# Nanobody edits against a Flavobacterium SRPBCC protein

The target is an SRPBCC domain-containing protein from an unclassified Flavobacterium.

Target sequence: MITVQNTINASIDTVWDFWTLPEHIVNWNIPSPDWHNPYAENDLKVGGKFKYTMGTKDGSMGFDFEGTYTKVDHHALIAYKLLDNRTGIVRFETAGSTVKIAETFEPEKENSEALQEQFLKGVIANFKAYVESFNRNTQI

Starting nanobody sequence: QVQLVESGGGLVQPRGSLRLSCAASGFTESIMLMSWYRQAPGKEREMVSTILNFLPGTNYSDSVKGRFTISRDNAKNTVYLHMNSLKPEDTAVYYCNAQTFTENPWGQGTQVTVSS

Co-folded model of the target and the binder:
């Protein structure tokens, strides 16, 4: 199991909505600027399905990240199972005006675990930047 | 400094086979994917095949599907293009390309010539 975490300077309402809504997912779910995420669907409930299409902007490669949710605790936890039965958990922990997001997942066995971790680190870093640029006014 | 060095090109008869190699060195970042491109005289460079380094995944242009196979050896930081059933239209300079999180360098190319 590999864990990637980051701290997001935004409310749990904002972090949760931006993590889970397809209209936001298509904007942040990339590891670097050479990638894009042209499609997302997300039925956020136990037994619901998700599918995010990711690829390089030049069209040389693409793949779908897809699976089924096994647990959904609103504002706290999302658990999933991929098509190959690998599992993952996303935890949301609120501390004052920030949220710690931590994703723990089973890596694919025949490919570099370090690269899989680094890819997810890039994605979550991009999520942080996206949320914080959008939610630039967290005080009244 | 980063380098991609292609090898294995040459002259081959139609319906023949070749294996190209691309050795990567000097990279300080992990390589997310590697690709083969080709350029025939007077033509634009085109994607031939791509392989992911962090998940199972390959892609092929329609013109080479079923004839070419991309593979990698992570211990040697090397990608291969196995070319079978070669045709005169496969004649081109074949280029290796790598993508990291910050860079997208190219090799110098290796010539493949399929006699007509």
């Amino acid at each position: 199991m590999i864990t990637v975490q980051n701290t997001i300077n935004a409310s749990i309402d904002t972090v949760w909505d931006f993590w889970t809504l397809p209209e936001h997912i298509v904007n942040w779910n990339i590891p670097s600027p050479d990638w894009h995420n042209p499609y997302a669907e997300n039925d956020l409930k136990v037994g619901g399905k998700f599918k995010y299409t990711m690829g390089t902007k030049d069209g040389s490669m693409g793949f779908d990240f897809e699976g089924t949710y096994t647990k959904v605790d609103h504002h706290a936890l999302i658990a999933y199972k991929l098509l190959d039965n690998r599992t993952g958990i996303v935890r949301f922990e609120t501390a004052g005006s920030t949220v710690k997001i931590a994703e723990t997942f089973e890596p694919e066995k025949e490919n570099s675990e370090a690269l899989q971790e680094q890819f997810l680190k890039g994605v979550i870093a991009n999520f942080k930047a996206y949320v914080e640029s959008f939610n630039r006014n967290t005080q009244i | 400094q980063v380098q991609l060095v292609e090898s294995g090109g040459g002259l081959v008869q139609p319906r023949g086979s070749l294996r190209l190699s691309c050795a990567a060195s000097g990279f300080t970042e992990s390589i997310m994917l590697m690709s083969w491109y080709r350029q025939a005289p007077g033509k634009e460079r085109e994607m031939v095949s791509t392989i992911l380094n962090f998940l199972p995944g390959t892609n092929y242009s329609d013109s080479v599907k079923g004839r070419f196979t991309i593979s990698r050896d992570n211990a040697k930081n090397t990608v291969y293009l196995h070319m079978n059933s070669l045709k005169p239209e496969d004649t081109a300079v074949y280029y290796c390309n790598a993508q990291t999180f910050t860079e997208n360098p190219w090799g110098q190319g290796t010539q493949v010539t399929v006699s007509s």

All structures and binding outcomes described here are computed predictions, not experimental measurements.

## Trial 1: Leu33Glu/Phe101Pro

Judged against the starting design, which is the first template, the Leu33Glu/Phe101Pro variant's predicted hold on the target is far looser. In the template, CDR1 Leu33 grazes target Trp35, Thr56 and Met61, while CDR3 Phe101 rests against target Pro31, Leu115, Gln118 and Phe119. The variant cannot be placed reliably. Adding a charge near nonpolar side chains and removing an aromatic ring could each be responsible.

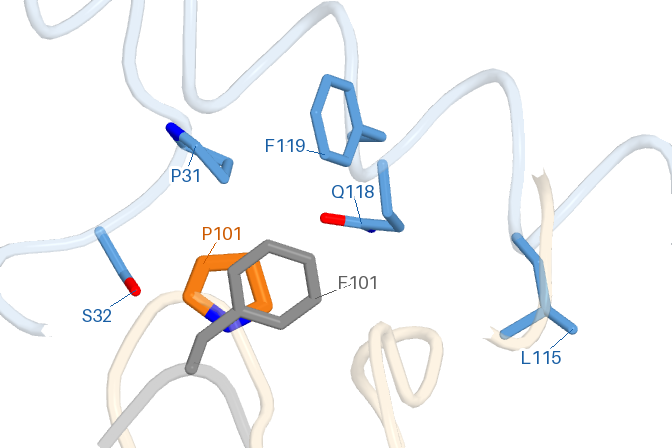
Phe101Pro is shown with the old side chain in gray, the new one in orange, and target Pro31, Ser32, Leu115, Gln118 and Phe119 in blue. Dashes in these pictures mark polar contacts in a single prediction; the description keeps to bonds found in a majority of the models.

## Trial 2: Gly57Lys

If the binder takes on Gly57Lys, its engagement with the target is expected to be enhanced. Gly57 in CDR2 hardly reaches target Met61, whereas lysine lies against it, plausibly using the hydrocarbon part of its side chain. Binder Leu52 also gains contact with target Phe63. The added packing appears to outweigh a lost hydrogen bond between the binder's Phe54 backbone and target Gln116. This variant becomes the template.

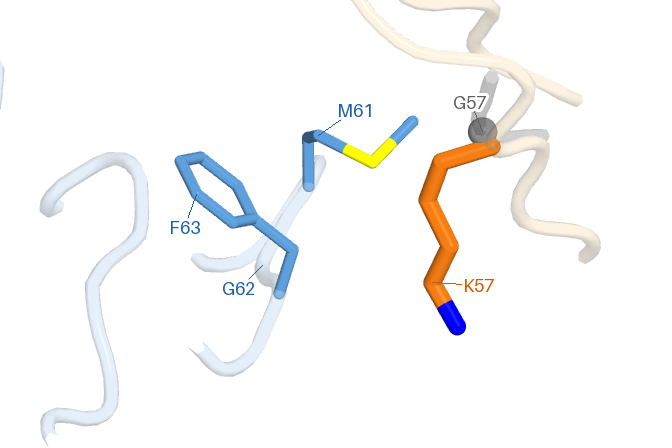
Gly57Lys is shown with target Met61, Gly62 and Phe63.

## Trial 3: Leu33Gln/Thr58Lys

For Leu33Gln/Thr58Lys, predicted binding is far lower than the template's. Both original residues lightly touch target Met61, with binder Leu33 also near target Trp35, and the variant has no dependable pose. Taken with trial 1, this suggests that position 33 disfavors polar side chains, although neither trial isolates it.

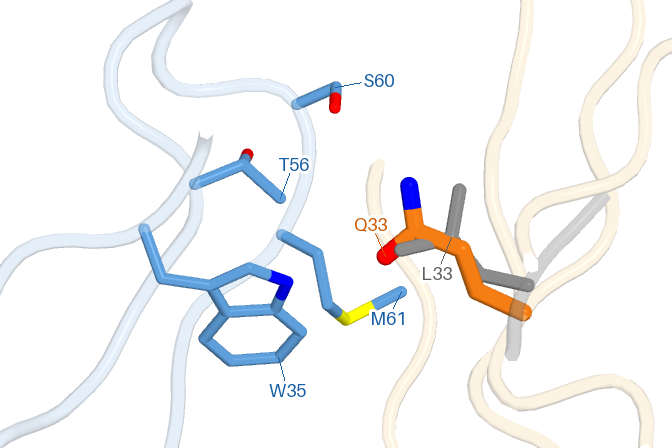
Leu33Gln is shown with target Trp35, Thr56, Ser60 and Met61.

## Trial 4: Ser30Leu

The binder is changed by Ser30Leu, and modelled binding is impaired relative to the template. Ser30 in CDR1 contacts target Leu115 and hydrogen-bonds to target Gln118. Leucine gives up that bond and meets target Asn111, Leu115 and Phe119.

Binder Phe27, Met32 and Leu33 gain contacts, but binder Phe54 loses target Leu115 and Phe119, and binder Pro56 loses target Glu108. The extra CDR1 packing seems to come at the expense of CDR2.

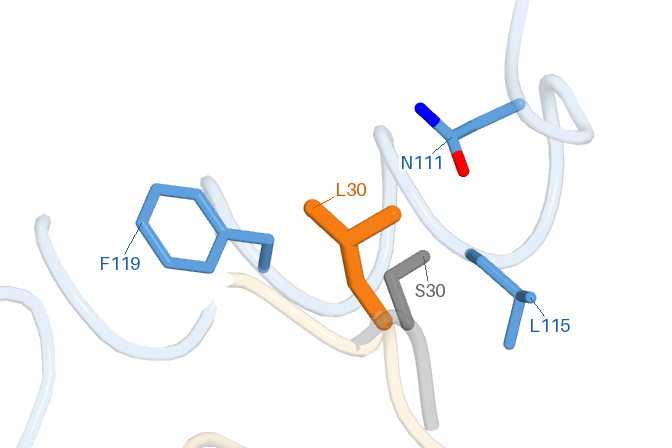
Ser30Leu is shown with target Asn111, Leu115 and Phe119, with the old binder laid onto the new pose.

## Trial 5: Phe101Tyr

The binder with Phe101Tyr is predicted to underperform the template by a wide margin. Tyrosine keeps contact with target Pro31 and Gln118 and hydrogen-bonds to the target backbone at Gln118 and Phe119. However, the ring's packing against target Leu115 and Phe119 disappears, and binder Met32 also loses target Phe119. The new hydrogen bonds apparently cannot replace nonpolar contact with this helix.

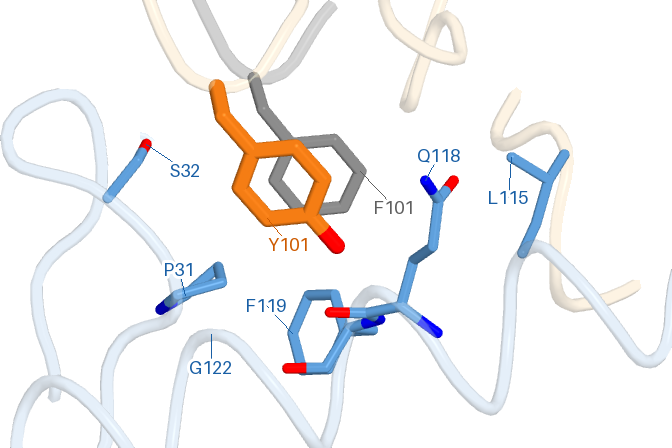
Phe101Tyr is shown with target Pro31, Leu115, Gln118 and Phe119.

## Trial 6: Leu55Ile/Gln99Lys

Judged against the template, the Leu55Ile/Gln99Lys variant's computed hold is neither firmer nor looser. In CDR2, Ile55 retains leucine's contact with target Phe63 but loses target Glu108. In CDR3, Lys99 trades a hydrogen bond to target Trp35 for contact with target Thr56 and a salt bridge to target Asp58. Binder Leu33 also settles against target Trp35. Gains and losses may cancel, and the template is unchanged.

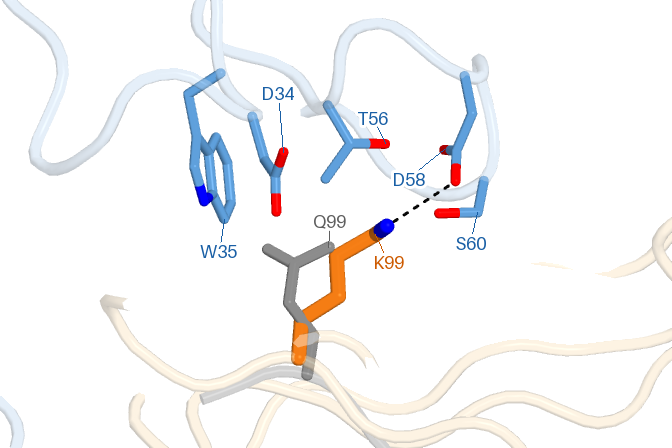
Gln99Lys is shown with target Asp34, Trp35, Thr56, Asp58 and Ser60.

## Trial 7: Ile51Lys/Phe101Trp

If the binder takes on Ile51Lys/Phe101Trp, its engagement is expected to fall far below the template's. Ile51 in CDR2 only brushes target Met61, while Phe101 lies against target Pro31 and the nearby helix. No trustworthy pose emerges for the variant. Tryptophan may be too bulky for that site, or lysine may disturb the binder's own packing.

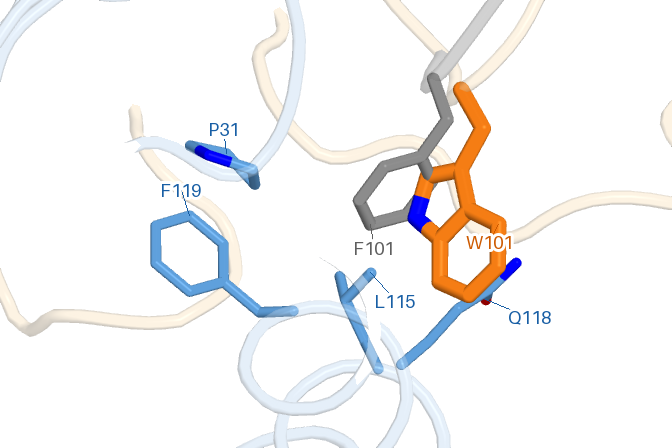
Phe101Trp is laid onto the template's pose beside target Pro31, Leu115, Gln118 and Phe119.

## Trial 8: Leu52Ile/Lys57Ser

For Leu52Ile/Lys57Ser, computed binding is much lower than the template's. Binder Leu52 sits against target Trp35, Met61 and Phe63, and binder Lys57 also covers that methionine. The variant's position on the target is unresolved. Isoleucine branches closer to the backbone and may fit poorly, while serine probably forfeits the packing gained in trial 2.

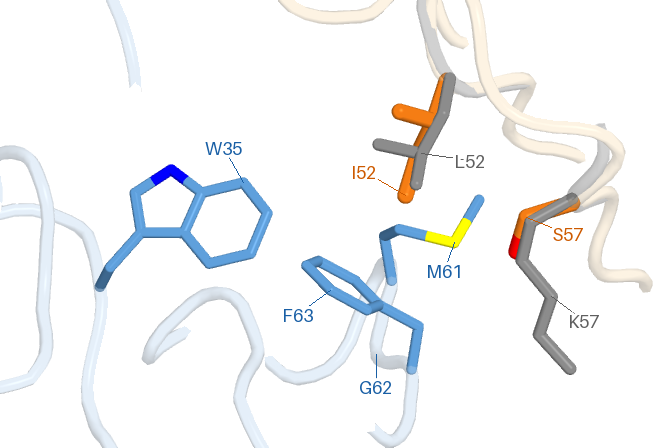
Leu52Ile/Lys57Ser is laid onto the template's pose beside target Trp35, Met61, Gly62 and Phe63.

## Trial 9: Thr58Arg

The binder is changed by Thr58Arg, with no net effect on predicted binding. Threonine and arginine both make only glancing contact with target Met61, so this CDR2 position seems to accept a long, charged side chain without benefiting from it. The template is retained. This tolerance also points to Leu33Gln as the likelier cause of the loss in trial 3.

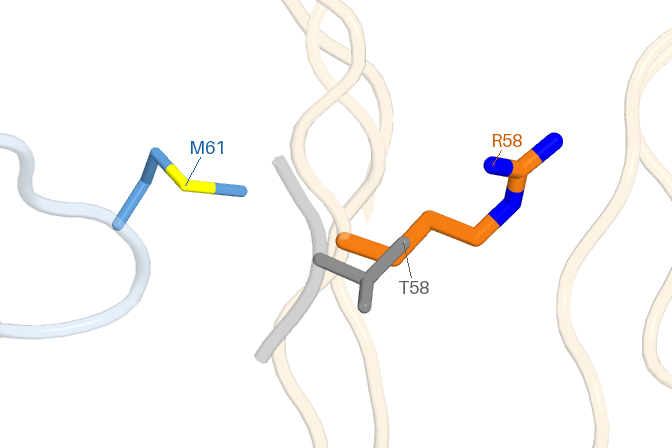
Thr58Arg is shown with target Met61.

## Trial 10: Phe54Ser

The binder with Phe54Ser is predicted to fall far short of the template. Phe54 in CDR2 nestles among target Trp35, Phe63, Leu115 and Phe119, linking a loop, a strand and a helix. With serine, no reliable complex is obtained. This single edit suggests that the ring is a central anchor, filling a hydrophobic space that a small polar side chain cannot.

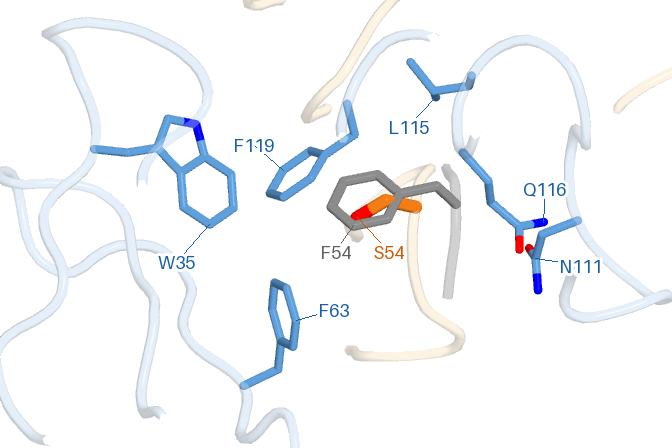
Phe54Ser is laid onto the template's pose beside target Trp35, Phe63, Leu115 and Phe119.

## Trial 11: Leu55Ser/Phe101Tyr

Judged against the template, the Leu55Ser/Phe101Tyr variant's modelled hold is much looser. Its pose is too uncertain to assign contacts. Phe101Tyr is already costly alone, and serine probably also sacrifices the contact that binder Leu55 makes with target Phe63 and Glu108. How much Leu55Ser adds to the loss is unknown.

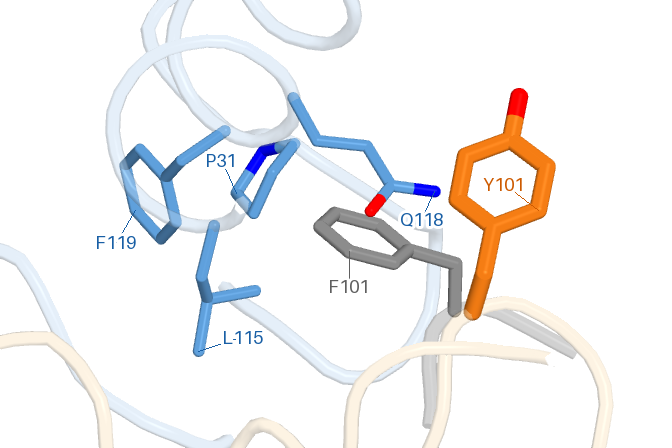
Phe101Tyr is laid onto the template's pose beside target Pro31, Leu115, Gln118 and Phe119.

## Trial 12: Ser30His/Ile51Phe

If the binder takes on Ser30His/Ile51Phe, its engagement is expected to be preserved at the template's level. His30 loses serine's contact with target Leu115 but keeps a hydrogen bond to target Gln118. Binder Phe51, like isoleucine, only skims target Met61. Alongside trial 4, this suggests that hydrogen bonding matters more than packing at position 30. Neither edit is carried forward.

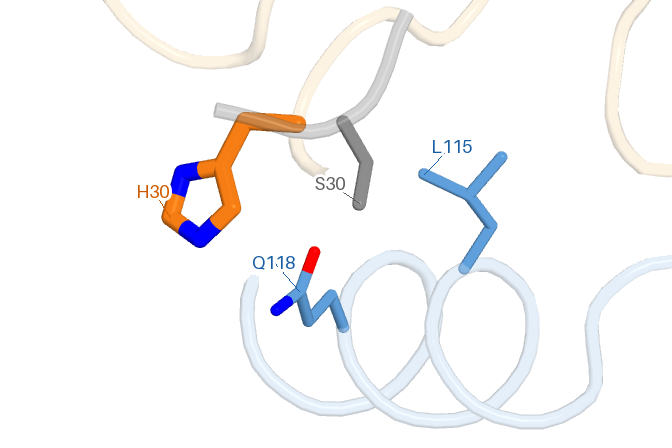
Ser30His is shown with target Leu115 and Gln118.

## Trial 13: Ser30Asn/Gln99Leu

For Ser30Asn/Gln99Leu, predicted binding is higher than the template's. Asn30 maintains the hydrogen bond to target Gln118 while losing contact with target Leu115. Leu99 gives up glutamine's hydrogen bond to target Trp35 and rests against target Asp34.

Elsewhere, binder Leu33 closes onto target Trp35 and Met61, and binder Phe101 loses target Pro31. Closer nonpolar packing around the target's tryptophan may explain the gain, though neither edit can be credited alone. Both join Gly57Lys in the new template.

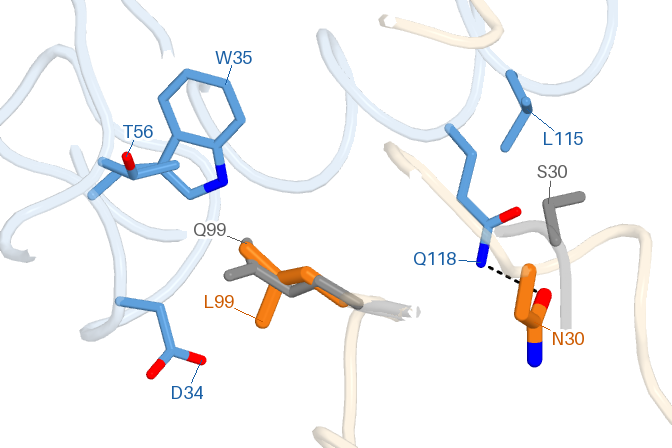
Ser30Asn/Gln99Leu is shown with target Asp34, Trp35, Thr56, Leu115 and Gln118.

## Trial 14: Ile31Leu

The binder is changed by Ile31Leu, and computed binding is severely impaired relative to the template. Ile31 in CDR1 has only marginal contact with target Leu115. Leu31 makes no consistent target contact, and the binder adopts a different pose. So slight a contact does not explain the loss; isoleucine may instead support the shape of CDR1.

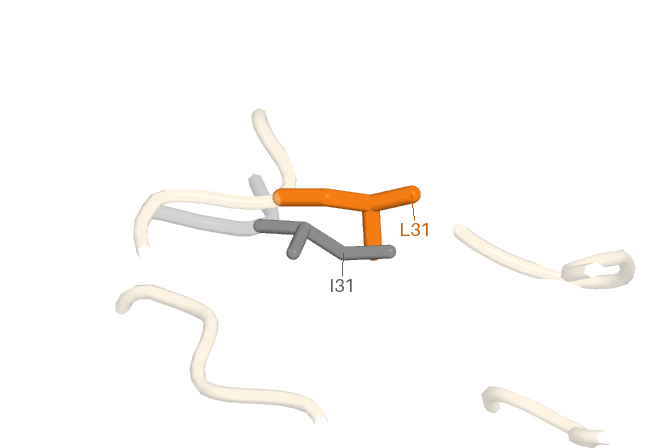
Ile31Leu is shown with the old binder laid onto the new pose and no target residue close enough to draw.

## Trial 15: Met32Leu/Leu99Gln

The binder with Met32Leu/Leu99Gln is predicted to underperform the template. Met32 in CDR1 spans target Trp35 and Phe119, whereas leucine meets target Leu115 instead. The restored Gln99 leaves target Asp34 and recovers its hydrogen bond to target Trp35. Binder Leu33 and Phe54 both lose packing against that tryptophan, and Leu33 also loses target Met61. Reduced nonpolar coverage is a plausible cause, to which either edit may contribute.

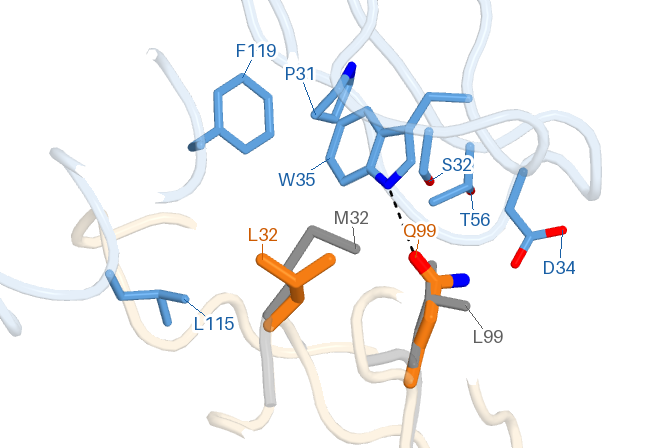
Met32Leu/Leu99Gln is shown with target Asp34, Trp35, Leu115 and Phe119.

## Trial 16: Phe54Tyr/Leu99Met

Judged against the template, the Phe54Tyr/Leu99Met variant's predicted hold is far looser. No credible binding arrangement is found. Tyrosine would bring a hydroxyl among target Trp35, Phe63, Leu115 and Phe119, where it may lack room or a bonding partner. Methionine could also alter the contact that binder Leu99 makes with target Asp34.

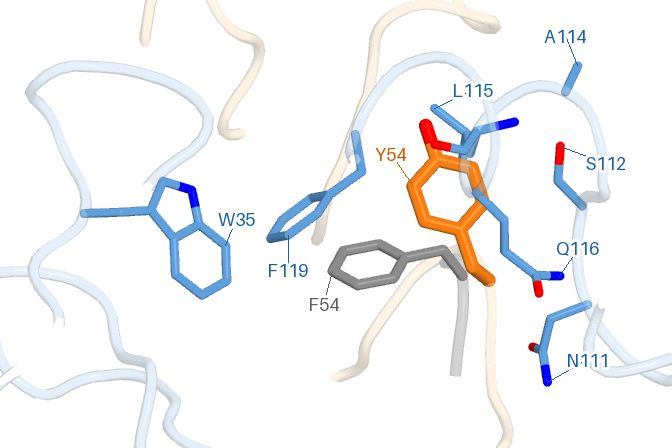
Phe54Tyr is laid onto the template's pose beside target Trp35, Asn111, Leu115, Gln116 and Phe119.

## Final design and target preferences

The best design is Ser30Asn/Gly57Lys/Gln99Leu, the template from trial 13. It is predicted to bind far better than the starting nanobody, and its interface is modelled with confidence.

Final sequence: QVQLVESGGGLVQPRGSLRLSCAASGFTENIMLMSWYRQAPGKEREMVSTILNFLPKTNYSDSVKGRFTISRDNAKNTVYLHMNSLKPEDTAVYYCNALTFTENPWGQGTQVTVSS

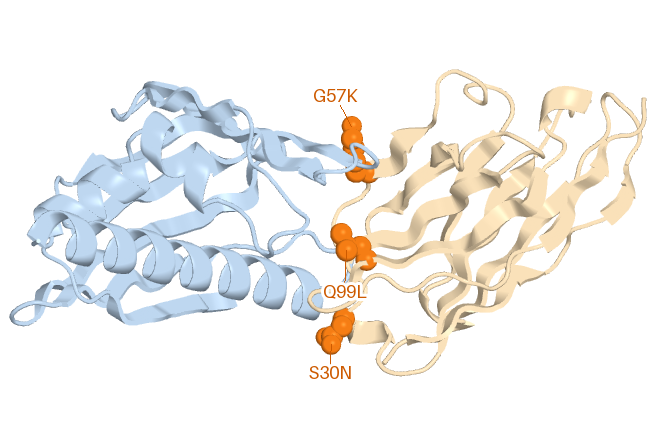
The final complex is shown with the target in pale blue, the binder in pale orange, and side chains that differ from the start as orange spheres.

The predictions favor nonpolar coverage of target Trp35, Met61, Phe63, Leu115 and Phe119. The evidence is clearest for phenylalanine at binder positions 54 and 101, with binder Met32, Leu33, Leu52 and Leu55 supplying the surrounding packing. They also favor a side chain at 57 long enough to reach target Met61, and leucine at 99 together with a polar residue at 30 that bonds to target Gln118.

Hydrogen bonds from binder Thr50 and Asn59 to the target's Ser60 backbone, binder Tyr37 to target Asp58, and binder Arg72 to target Asn111 add to the modelled interface, although no trial tests them.

The predictions disfavor serine at binder position 54, tyrosine at 101, and leucine at 30 or 31. Less certainly, because the evidence comes from paired edits, they disfavor polar residues at 33, tyrosine at 54, and proline or tryptophan at 101. Overall, they favor keeping the hydrophobic center intact over adding hydrogen bonds at its expense.